# Refining a minibinder against a bacterial exonuclease domain

The target is an exonuclease domain-containing protein from the Patescibacteria group, possibly just one domain of it. The binding site is a patch of helical surface bordered by loops.

Target sequence: MQRNDLLVWMDLEMTSLRDVLTDKITEIAVVLTDKDLNIVAEGPDIVIQVDQALFDNIPSSARSTHDESGIEAAVAKSTVTAEQAEREILAFLKEHVTPQSAPLCGNSIHMDRHFLCIHMRSVSDYLFYRCIDVSSIKELARRWNQPLYEEAEQRKGIKPHRAKADIMKSIEELRFYRDNFFNI

Starting minibinder, 66 residues: MESFDDLLVKAYEIAHENIEIDEDGFYVEPVPNDKDGEPYFLAEKYKNGKVDEIYLIKDGKIEKIR

Predicted structure:
């Protein structure tokens, strides 16, 4: 049964961020929460088959991230196409979420939105046009309560740069700011 | 008419064809237009972690402005 009060948390891993038009999504995951940040459903976490040659031409910073995360080896094992991944993500959203009712949530989520718009347009079209970007809250905390910001960063630790794990860290990060930065 | 997503895709296509892409890449930022038309876009090309060049993309045209 579809709900119109959910938050759609997503994280995308990409070959690089150099050019959204030509770079590809390598992993996508989705998790649903209610307004109180309780997990309602965990969706798929899909590693996507891409041309391995794309890893040969990526920036050194992206190379370092990929070496640390192990995504290149995971992509090499995947048989899931981008089109199949798009269909699976969309099917999950349609099962739980009223069309165009849920904002896209995450960290620096505007970049993920751009990749969805270009590479998985049906997913982008299904979501509400507004986003909830934990990075925006983080930037306010860094300016208005730097000790709290530093504590949040220490608790978060090293991001694995793998899609569902990164989503869970983003949800926990927002819970921390809800409980310690906002007066509600 | 054209959606925001249609305009964003077009802006990236224009930037891709007209901006020399190097290791640092570029990012296309939408800019609200007041009451006079569709939003326009700024393509920001990076070098050494900093914005190096800025291009205006409006009405299907691109112009380097910085």
């Amino acid at each position: 049964m579809q709900r119109n009060d959910l938050l759609v948390w997503m994280d995308l891993e990409m070959t690089s961020l150099r050019d959204v038009l030509t770079d590809k999504i390598t992993e996508i995951a989705v998790v649903l929460t209610d307004k109180d940040l309780n997990i309602v459903a965990e969706g798929p976490d899909i590693v996507i088959q891409v041309d391995q040659a794309l890893f040969d031409n990526i920036p050194s910073s992206a190379r370092s991230t990929h070496d640390e995360s192990g995504i290149e080896a995971a992509v090499a094992k995947s048989t899931v196409t981008a089109e199949q991944a798009e269909r699976e993500i969309l099917a999950f959203l349609k099962e739980h979420v009223t069309p165009q009712s849920a904002p896209l949530c995450g960290n620096s989520i505007h970049m993920d939105r751009h990749f969805l718009c270009i590479h998985m347009r049906s997913v982008s079209d299904y979501l509400f046009y507004r986003c909830i970007d934990v990075s925006s809250i983080k930037e306010l905390a860094r300016r208005w309560n730097q000790p709290l910001y530093e504590e949040a960063e220490q608790r978060k630790g090293i991001k694995p740069h793998r899609a569902k794990a990164d989503i869970m860290k983003s949800i926990e990060e927002l819970r921390f700011y809800r409980d310690n930065f906002f007066n509600i | 008419m054209e959606s925001f997503d249609d305009l964003l895709v077009k802006a990236y296509e224009i930037a891709h064809e007209n901006i020399e892409i190097d290791e640092d890449g570029f990012y296309v930022e939408p800019v609200p237009n007041d009451k006079d038309g569709e939003p326009y876009f700024l393509a920001e090309k990076y070098k050494n972690g900093k914005v190096d060049e800025i291009y205006l993309i409006k009405d299907g045209k691109i112009e380097k402005i910085r």

The binder's first helix lies against target His114, Cys117, Ile118 and Arg121 and reaches the target loop from Arg18 to Leu21. The binder's following loop and first strand extend the interface to target Pro59, Ser60, His110 and Met111.

Every structure and every effect on binding described here is computed, not measured. Each step makes substitutions in the template, meaning the best design so far.

## Step 1: Positions 8, 23 and 24

The binder receives lysine in place of Leu8, serine in place of Glu23 and glutamine in place of Asp24. Leu8 rests against target His114 and Cys117, Glu23 meets target Pro59 and hydrogen-bonds to Ser60, and Asp24 grazes target Arg18.

Predicted binding is reduced, and the variant has no reliable placement on the target. A charge at a nonpolar contact and the loss of the Ser60 bonds are both plausible causes.

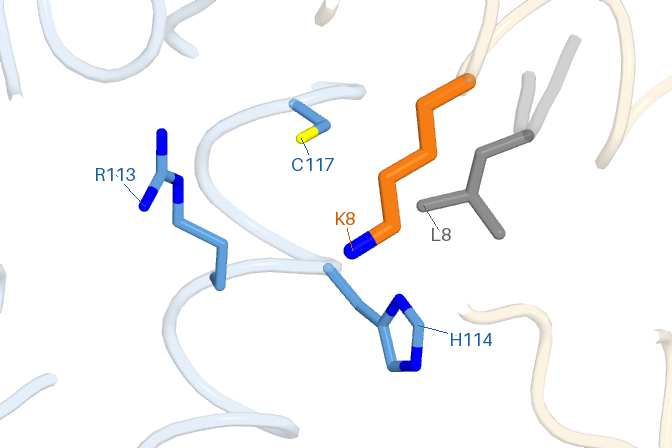
Lysine (orange) in place of binder Leu8 (gray), with target Arg113, His114 and Cys117 in blue. Here and below, any dashes link polar atoms that lie close in one sampled model; a bond that most other predictions lack is treated as absent in the text.

## Step 2: Positions 23 and 25

This step puts glutamine in place of Glu23, the partner of target Ser60, and alanine in place of Gly25, which brushes target Arg18.

The pair reduces predicted binding and leaves the new contacts uncertain. A neutral amide may accept hydrogen bonds less well than a carboxylate, or the binder loop may need glycine's flexibility.

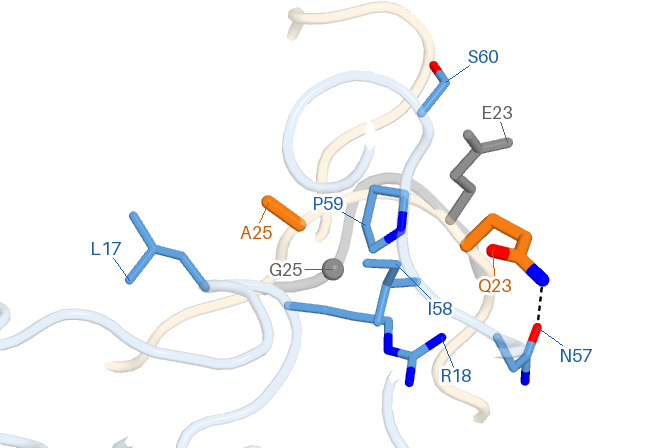
Glutamine in place of Glu23 and alanine in place of Gly25, with target Arg18, Pro59 and Ser60.

## Step 3: Positions 12 and 24

Phenylalanine goes in place of Tyr12, and asparagine in place of Asp24 at the fringe of target Arg18. Tyr12 nestles among target Val20, His114 and Ile118, hydrogen-bonding to the histidine.

Predicted binding is reduced, with no dependable model of the complex. Phenylalanine keeps the ring but lacks the hydroxyl, so the bond to His114 may matter.

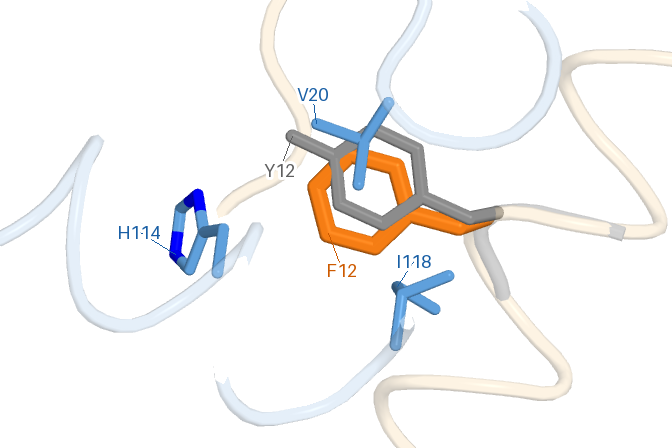
Phenylalanine in place of Tyr12, with target Val20, His114 and Ile118.

## Step 4: Positions 12, 26 and 27

Phenylalanine in place of Tyr12 now comes with glutamate in place of Phe26 and arginine in place of Tyr27. Phe26 leans on target Asp19 and shares a backbone hydrogen bond with Arg18, while Tyr27 covers target His110, Met111 and His114.

This combination reduces predicted binding, and its geometry is unresolved. Besides the missing hydroxyl at position 12, repulsion between Glu26 and target Asp19 could contribute.

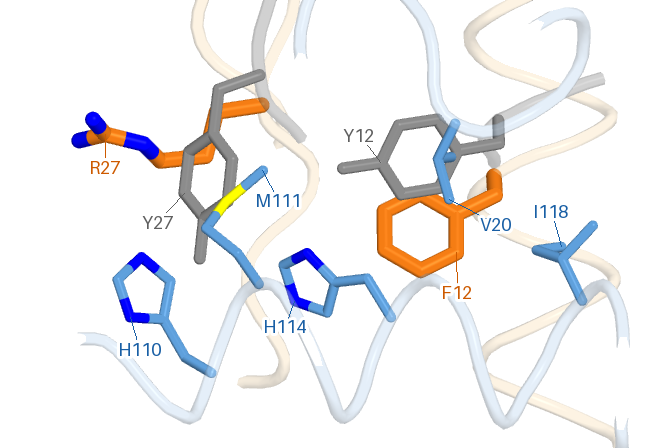
Phenylalanine in place of Tyr12 and arginine in place of Tyr27, with target Val20, His110, Met111 and His114.

## Step 5: Positions 6 and 12

Threonine in place of Asp6, which forms a salt bridge with target Arg121, accompanies phenylalanine in place of Tyr12 beside target His114.

Again predicted binding is reduced, without a trustworthy pose. Every Phe12 variant has fared poorly, which points to the hydroxyl, but none isolates it, and here the salt bridge is also forfeited.

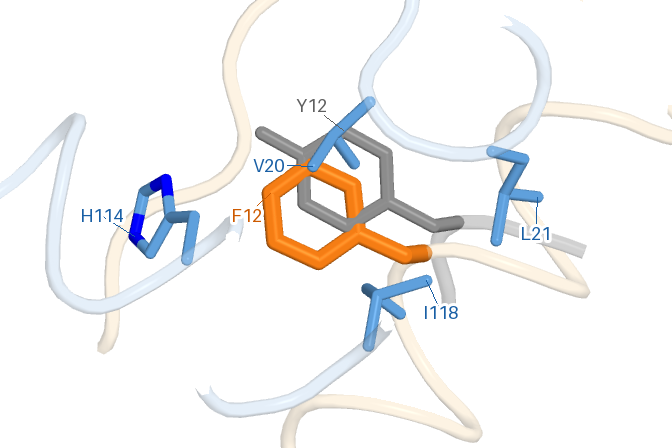
Phenylalanine in place of Tyr12, with target Val20, Leu21, His114 and Ile118.

## Step 6: Positions 12 and 23

Next come isoleucine in place of Tyr12 and valine in place of Glu23. The old residues hydrogen-bond to target His114 and Ser60, respectively.

Predicted binding is reduced, so the starting design remains the template. The new contacts cannot be assigned, but neither nonpolar side chain can make those bonds, a likely cost.

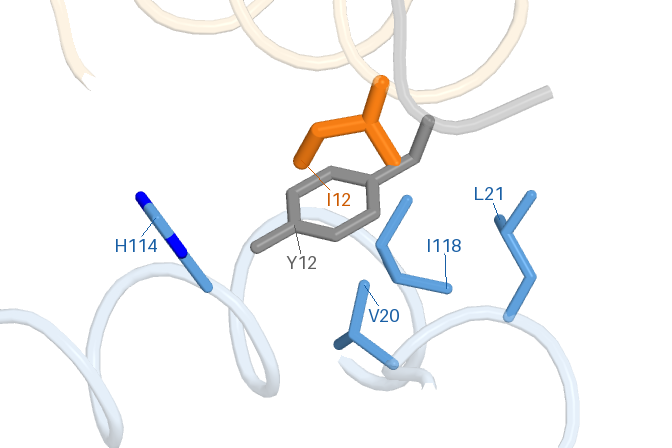
Isoleucine in place of Tyr12, with target Val20, Leu21, His114 and Ile118.

## Step 7: Positions 22 and 26

The binder takes glycine in place of Asp22, which skims target Arg18, and tyrosine in place of Phe26, which lies against target Asp19.

Predicted binding is improved, and this variant becomes the template. Tyr26 retains the packing and the backbone bond to target Arg18 while adding a hydrogen bond to Asp19. Gly22 stays marginal, so the added bond is the likelier explanation, though the substitutions are not separated.

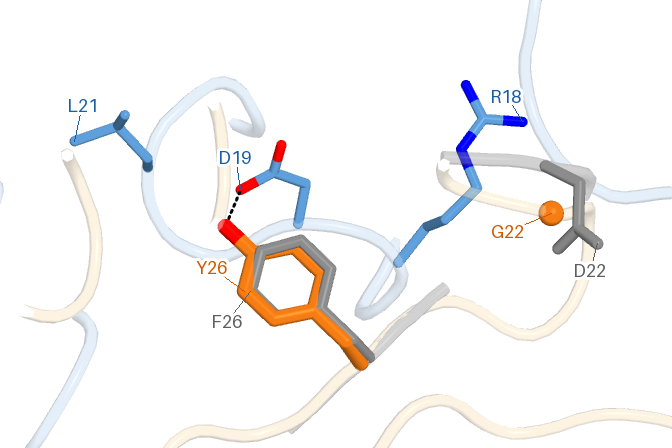
Tyrosine in place of Phe26 and glycine in place of Asp22, with target Arg18, Asp19 and Leu21.

## Step 8: Positions 22 and 44

Aspartate returns in place of Gly22, at the edge of target Arg18, alongside lysine in place of Glu44, a second-strand residue with no lasting target contact.

Predicted binding is essentially unchanged, and the template is kept. Neither position alters its contacts. This suggests that Tyr26 accounts for the preceding gain, unless the two substitutions here offset each other.

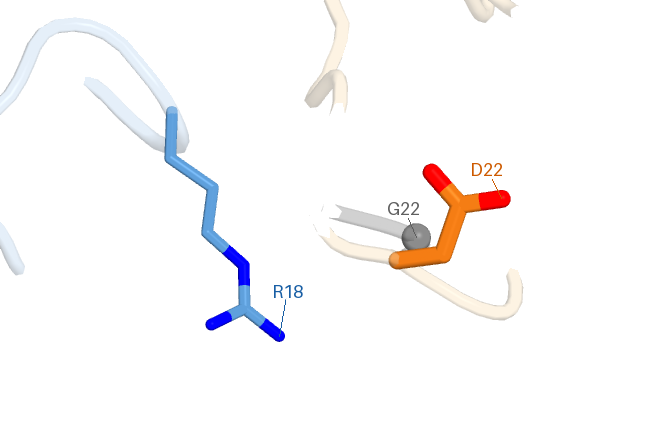
Aspartate in place of Gly22, with target Arg18.

## Step 9: Positions 5, 6 and 24

This variant has asparagine in place of Asp5, leucine in place of Asp6 and serine in place of the peripheral Asp24. Asp5 and Asp6 both form salt bridges with target Arg121. Asp5 also touches target Cys117 and sits near the similarly charged Asp125.

The result is reduced predicted binding and an uncertain pose. Removing both acids probably leaves Arg121 without a countercharge from the binder.

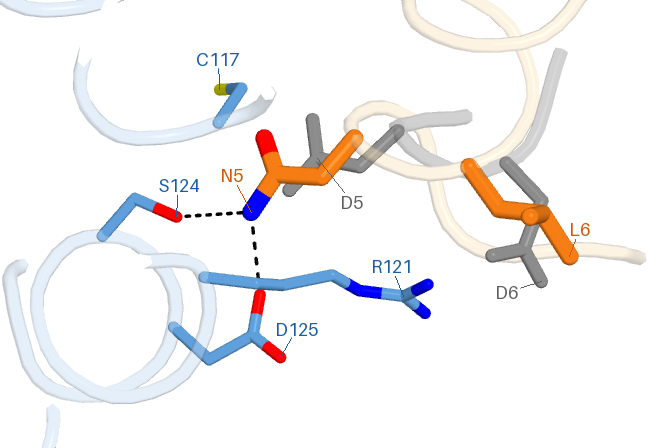
Asparagine in place of Asp5 and leucine in place of Asp6, with target Cys117, Arg121 and Asp125.

## Step 10: Positions 16, 26 and 27

The substitutions are asparagine in place of His16, glutamate in place of Tyr26 and glutamine in place of Tyr27. His16 and Tyr26 hydrogen-bond to target Asp19, His16 also touches target Leu21, and Tyr27 spans target His110, Met111 and His114.

Predicted binding is greatly reduced, and no convincing arrangement emerges. Disturbing both partners of Asp19 while bringing an acid close to it may be responsible.

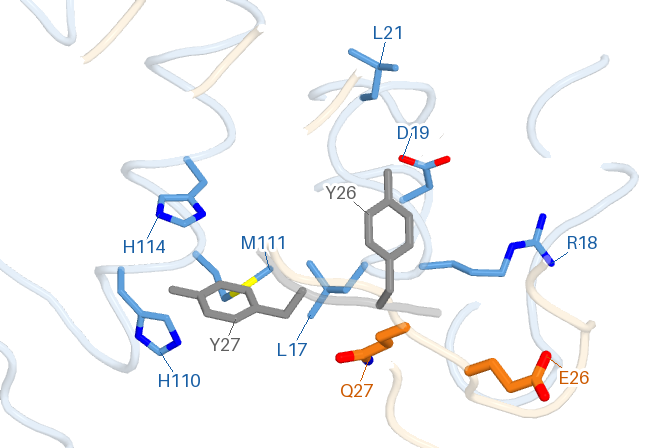
Glutamate in place of Tyr26 and glutamine in place of Tyr27, overlaid on the template's pose, with target Arg18, Asp19, His110 and Met111.

## Step 11: Positions 5 and 27

Tryptophan goes in place of Asp5, beside target Cys117, Arg121 and Asp125, and glutamate in place of Tyr27, over target His110, Met111 and His114.

Together they greatly improve predicted binding, and both enter the template. Trp5 lies against target Arg113, Cys117 and Tyr129, binder Val9 now reaches Cys117, and Glu27 keeps only the Met111 contact. The broad indole ring plausibly buries more surface and ends the repulsion from Asp125, while binder Asp6 still pairs with Arg121. The share due to Glu27 is unknown.

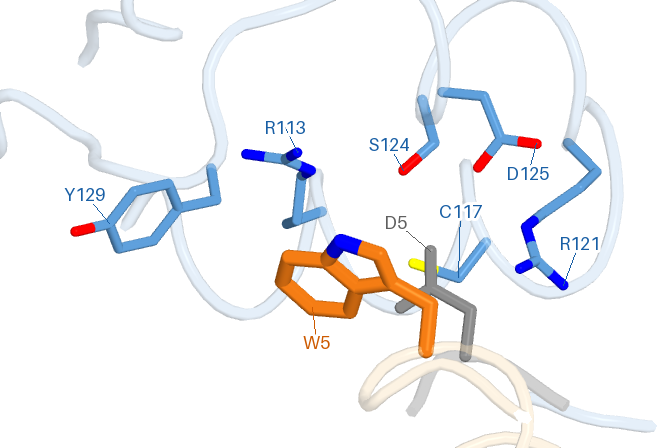
Tryptophan in place of Asp5, with target Arg113, Cys117, Arg121, Asp125 and Tyr129.

## Step 12: Positions 8, 16 and 27

This step tries phenylalanine in place of Leu8, tyrosine in place of His16 and glycine in place of Glu27. Leu8 touches target His114, His16 engages target Asp19 and Leu21, and Glu27 meets target Met111.

Predicted binding is sharply reduced, leaving the binder's placement in doubt. The larger rings may crowd the interface, and glycine may loosen the strand.

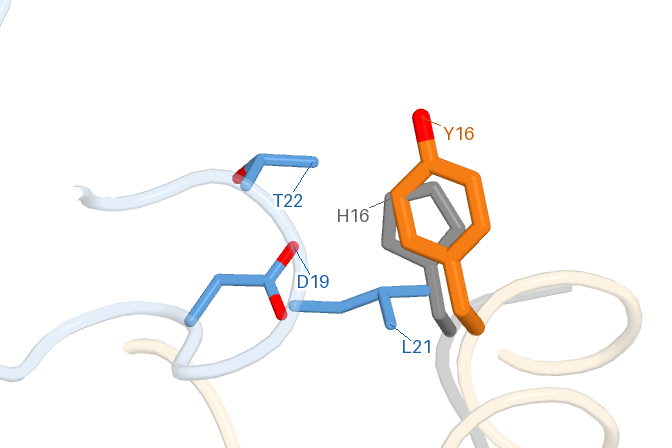
Tyrosine in place of His16, with target Asp19, Leu21 and Thr22.

## Step 13: Positions 5 and 6

Histidine in place of Trp5 is paired with glutamate in place of Asp6. Trp5 covers target Arg113, Cys117 and Tyr129, and Asp6 pairs with target Arg121.

These substitutions greatly reduce predicted binding, and the contacts cannot be read reliably. Glutamate preserves the charge, so the smaller ring at position 5 is the stronger suspect, although the longer acid could also fit poorly.

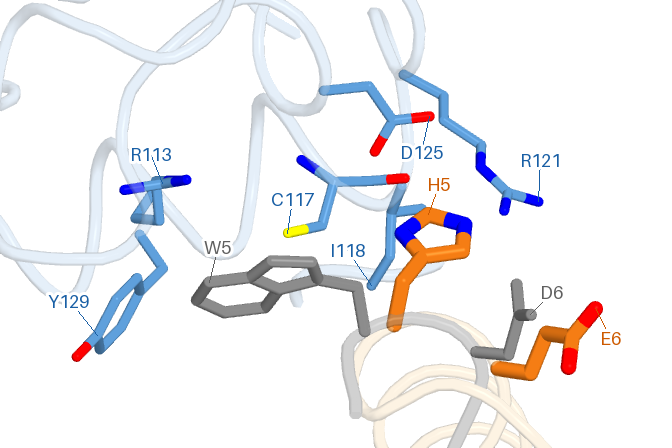
Histidine in place of Trp5 and glutamate in place of Asp6, with target Arg113, Cys117, Arg121 and Tyr129.

## Step 14: Positions 7, 13 and 44

The binder receives tyrosine in place of Leu7 and lysine in place of both Glu13 and Glu44. Only Glu13 steadily touches the target, at Leu21.

Predicted binding is improved, and all three are carried forward. Lys13 still rests on Leu21 and the others gain no steady partner, so the contacts do not explain the result. A less negative binder may be more comfortable near target acids such as Asp19.

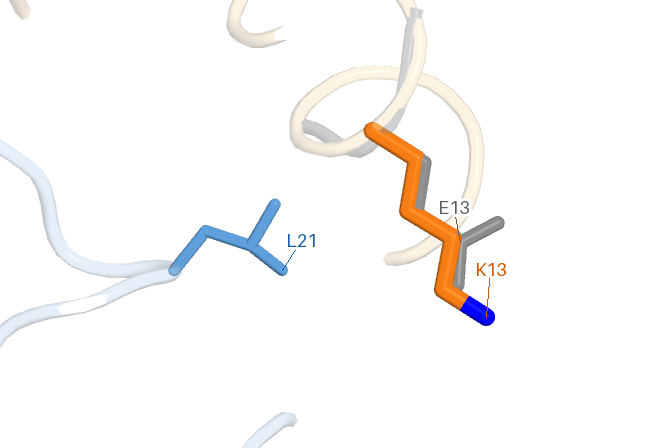
Lysine in place of Glu13, with target Leu21.

## Step 15: Positions 8 and 26

Glutamate goes in place of Leu8, against target His114, and arginine in place of Tyr26, which engages target Arg18 and Asp19.

Predicted binding is greatly reduced, with no credible pose. Arginine could in principle pair with Asp19, but losing the ring, or partly burying a charge at position 8, may outweigh any such benefit.

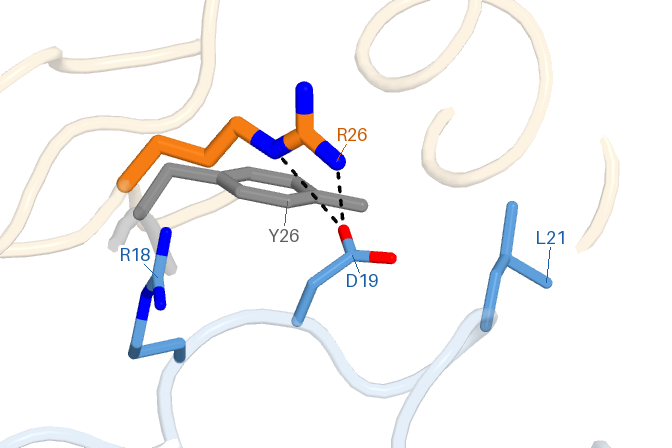
Arginine in place of Tyr26, with target Arg18, Asp19 and Leu21.

## Step 16: Positions 12 and 23

Isoleucine in place of Tyr12 is combined with arginine in place of Glu23. Tyr12 sits among target Val20, His114 and Ile118, while Glu23 touches target Pro59 and hydrogen-bonds to the Ser60 backbone.

The outcome is greatly reduced predicted binding. Ile12 contacts target Val20, Leu21 and Ile118 but loses His114, and Arg23 only brushes target Arg18 and Pro59. Nonpolar packing apparently cannot make up for the lost hydrogen bonds.

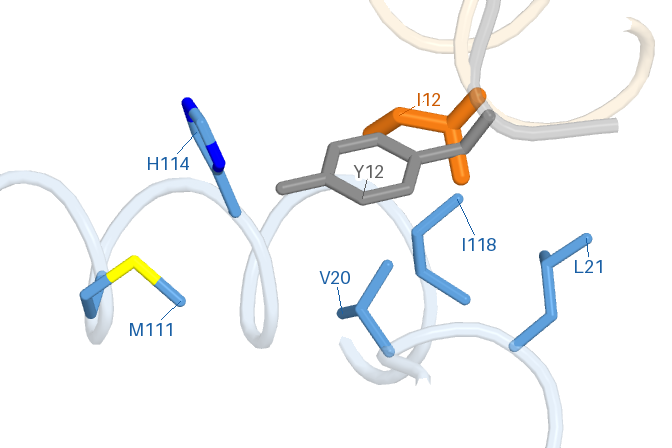
Isoleucine in place of Tyr12, with target Val20, Leu21, His114 and Ile118.

## The resulting design

The best design is the template from step 14, with predicted binding greatly improved over the start. It carries Gly22 and Tyr26 from step 7, Trp5 and Glu27 from step 11, and Tyr7, Lys13 and Lys44 from step 14. Its interface is confidently modelled, and Glu27 now also hydrogen-bonds to target His110.

Final sequence: MESFWDYLVKAYKIAHENIEIGEDGYEVEPVPNDKDGEPYFLAKKYKNGKVDEIYLIKDGKIEKIR

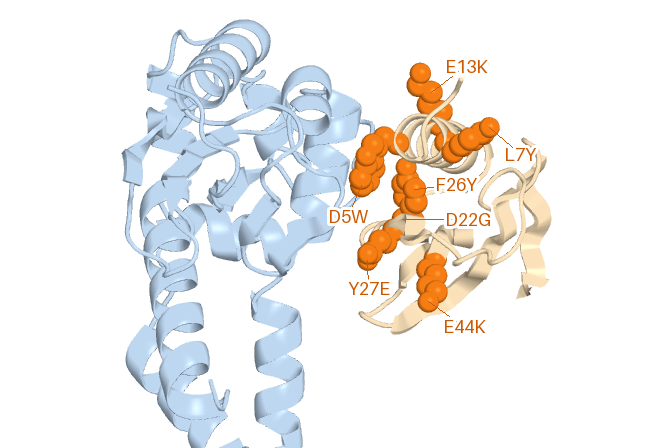
The final complex, with the target pale blue, the binder pale orange and side chains that differ from the start as orange spheres.

## What this target wants from a binder

Along the binder's first helix, the predictions favor a large aromatic at position 5 against target Arg113, Cys117 and Tyr129, with aspartate at 6 for target Arg121. They also favor aliphatic residues at 8 and 9 against target His114 and Cys117, tyrosine at 12 to both pack and hydrogen-bond at His114, and histidine at 16 for target Asp19.

Beyond the helix, they favor glutamate at 23 for target Ser60 and tyrosine at 26 for target Arg18 and Asp19. Position 27 need not be aromatic, since glutamate is accommodated beside target His110 and Met111. Positions 22 and 44 appear tolerant.

The predictions argue against charge at 8 or 26, a small ring at 5, neutralizing both 5 and 6, and removing hydrogen-bonding groups at 12 or 23. Because every step combines substitutions, each of these preferences remains an inference.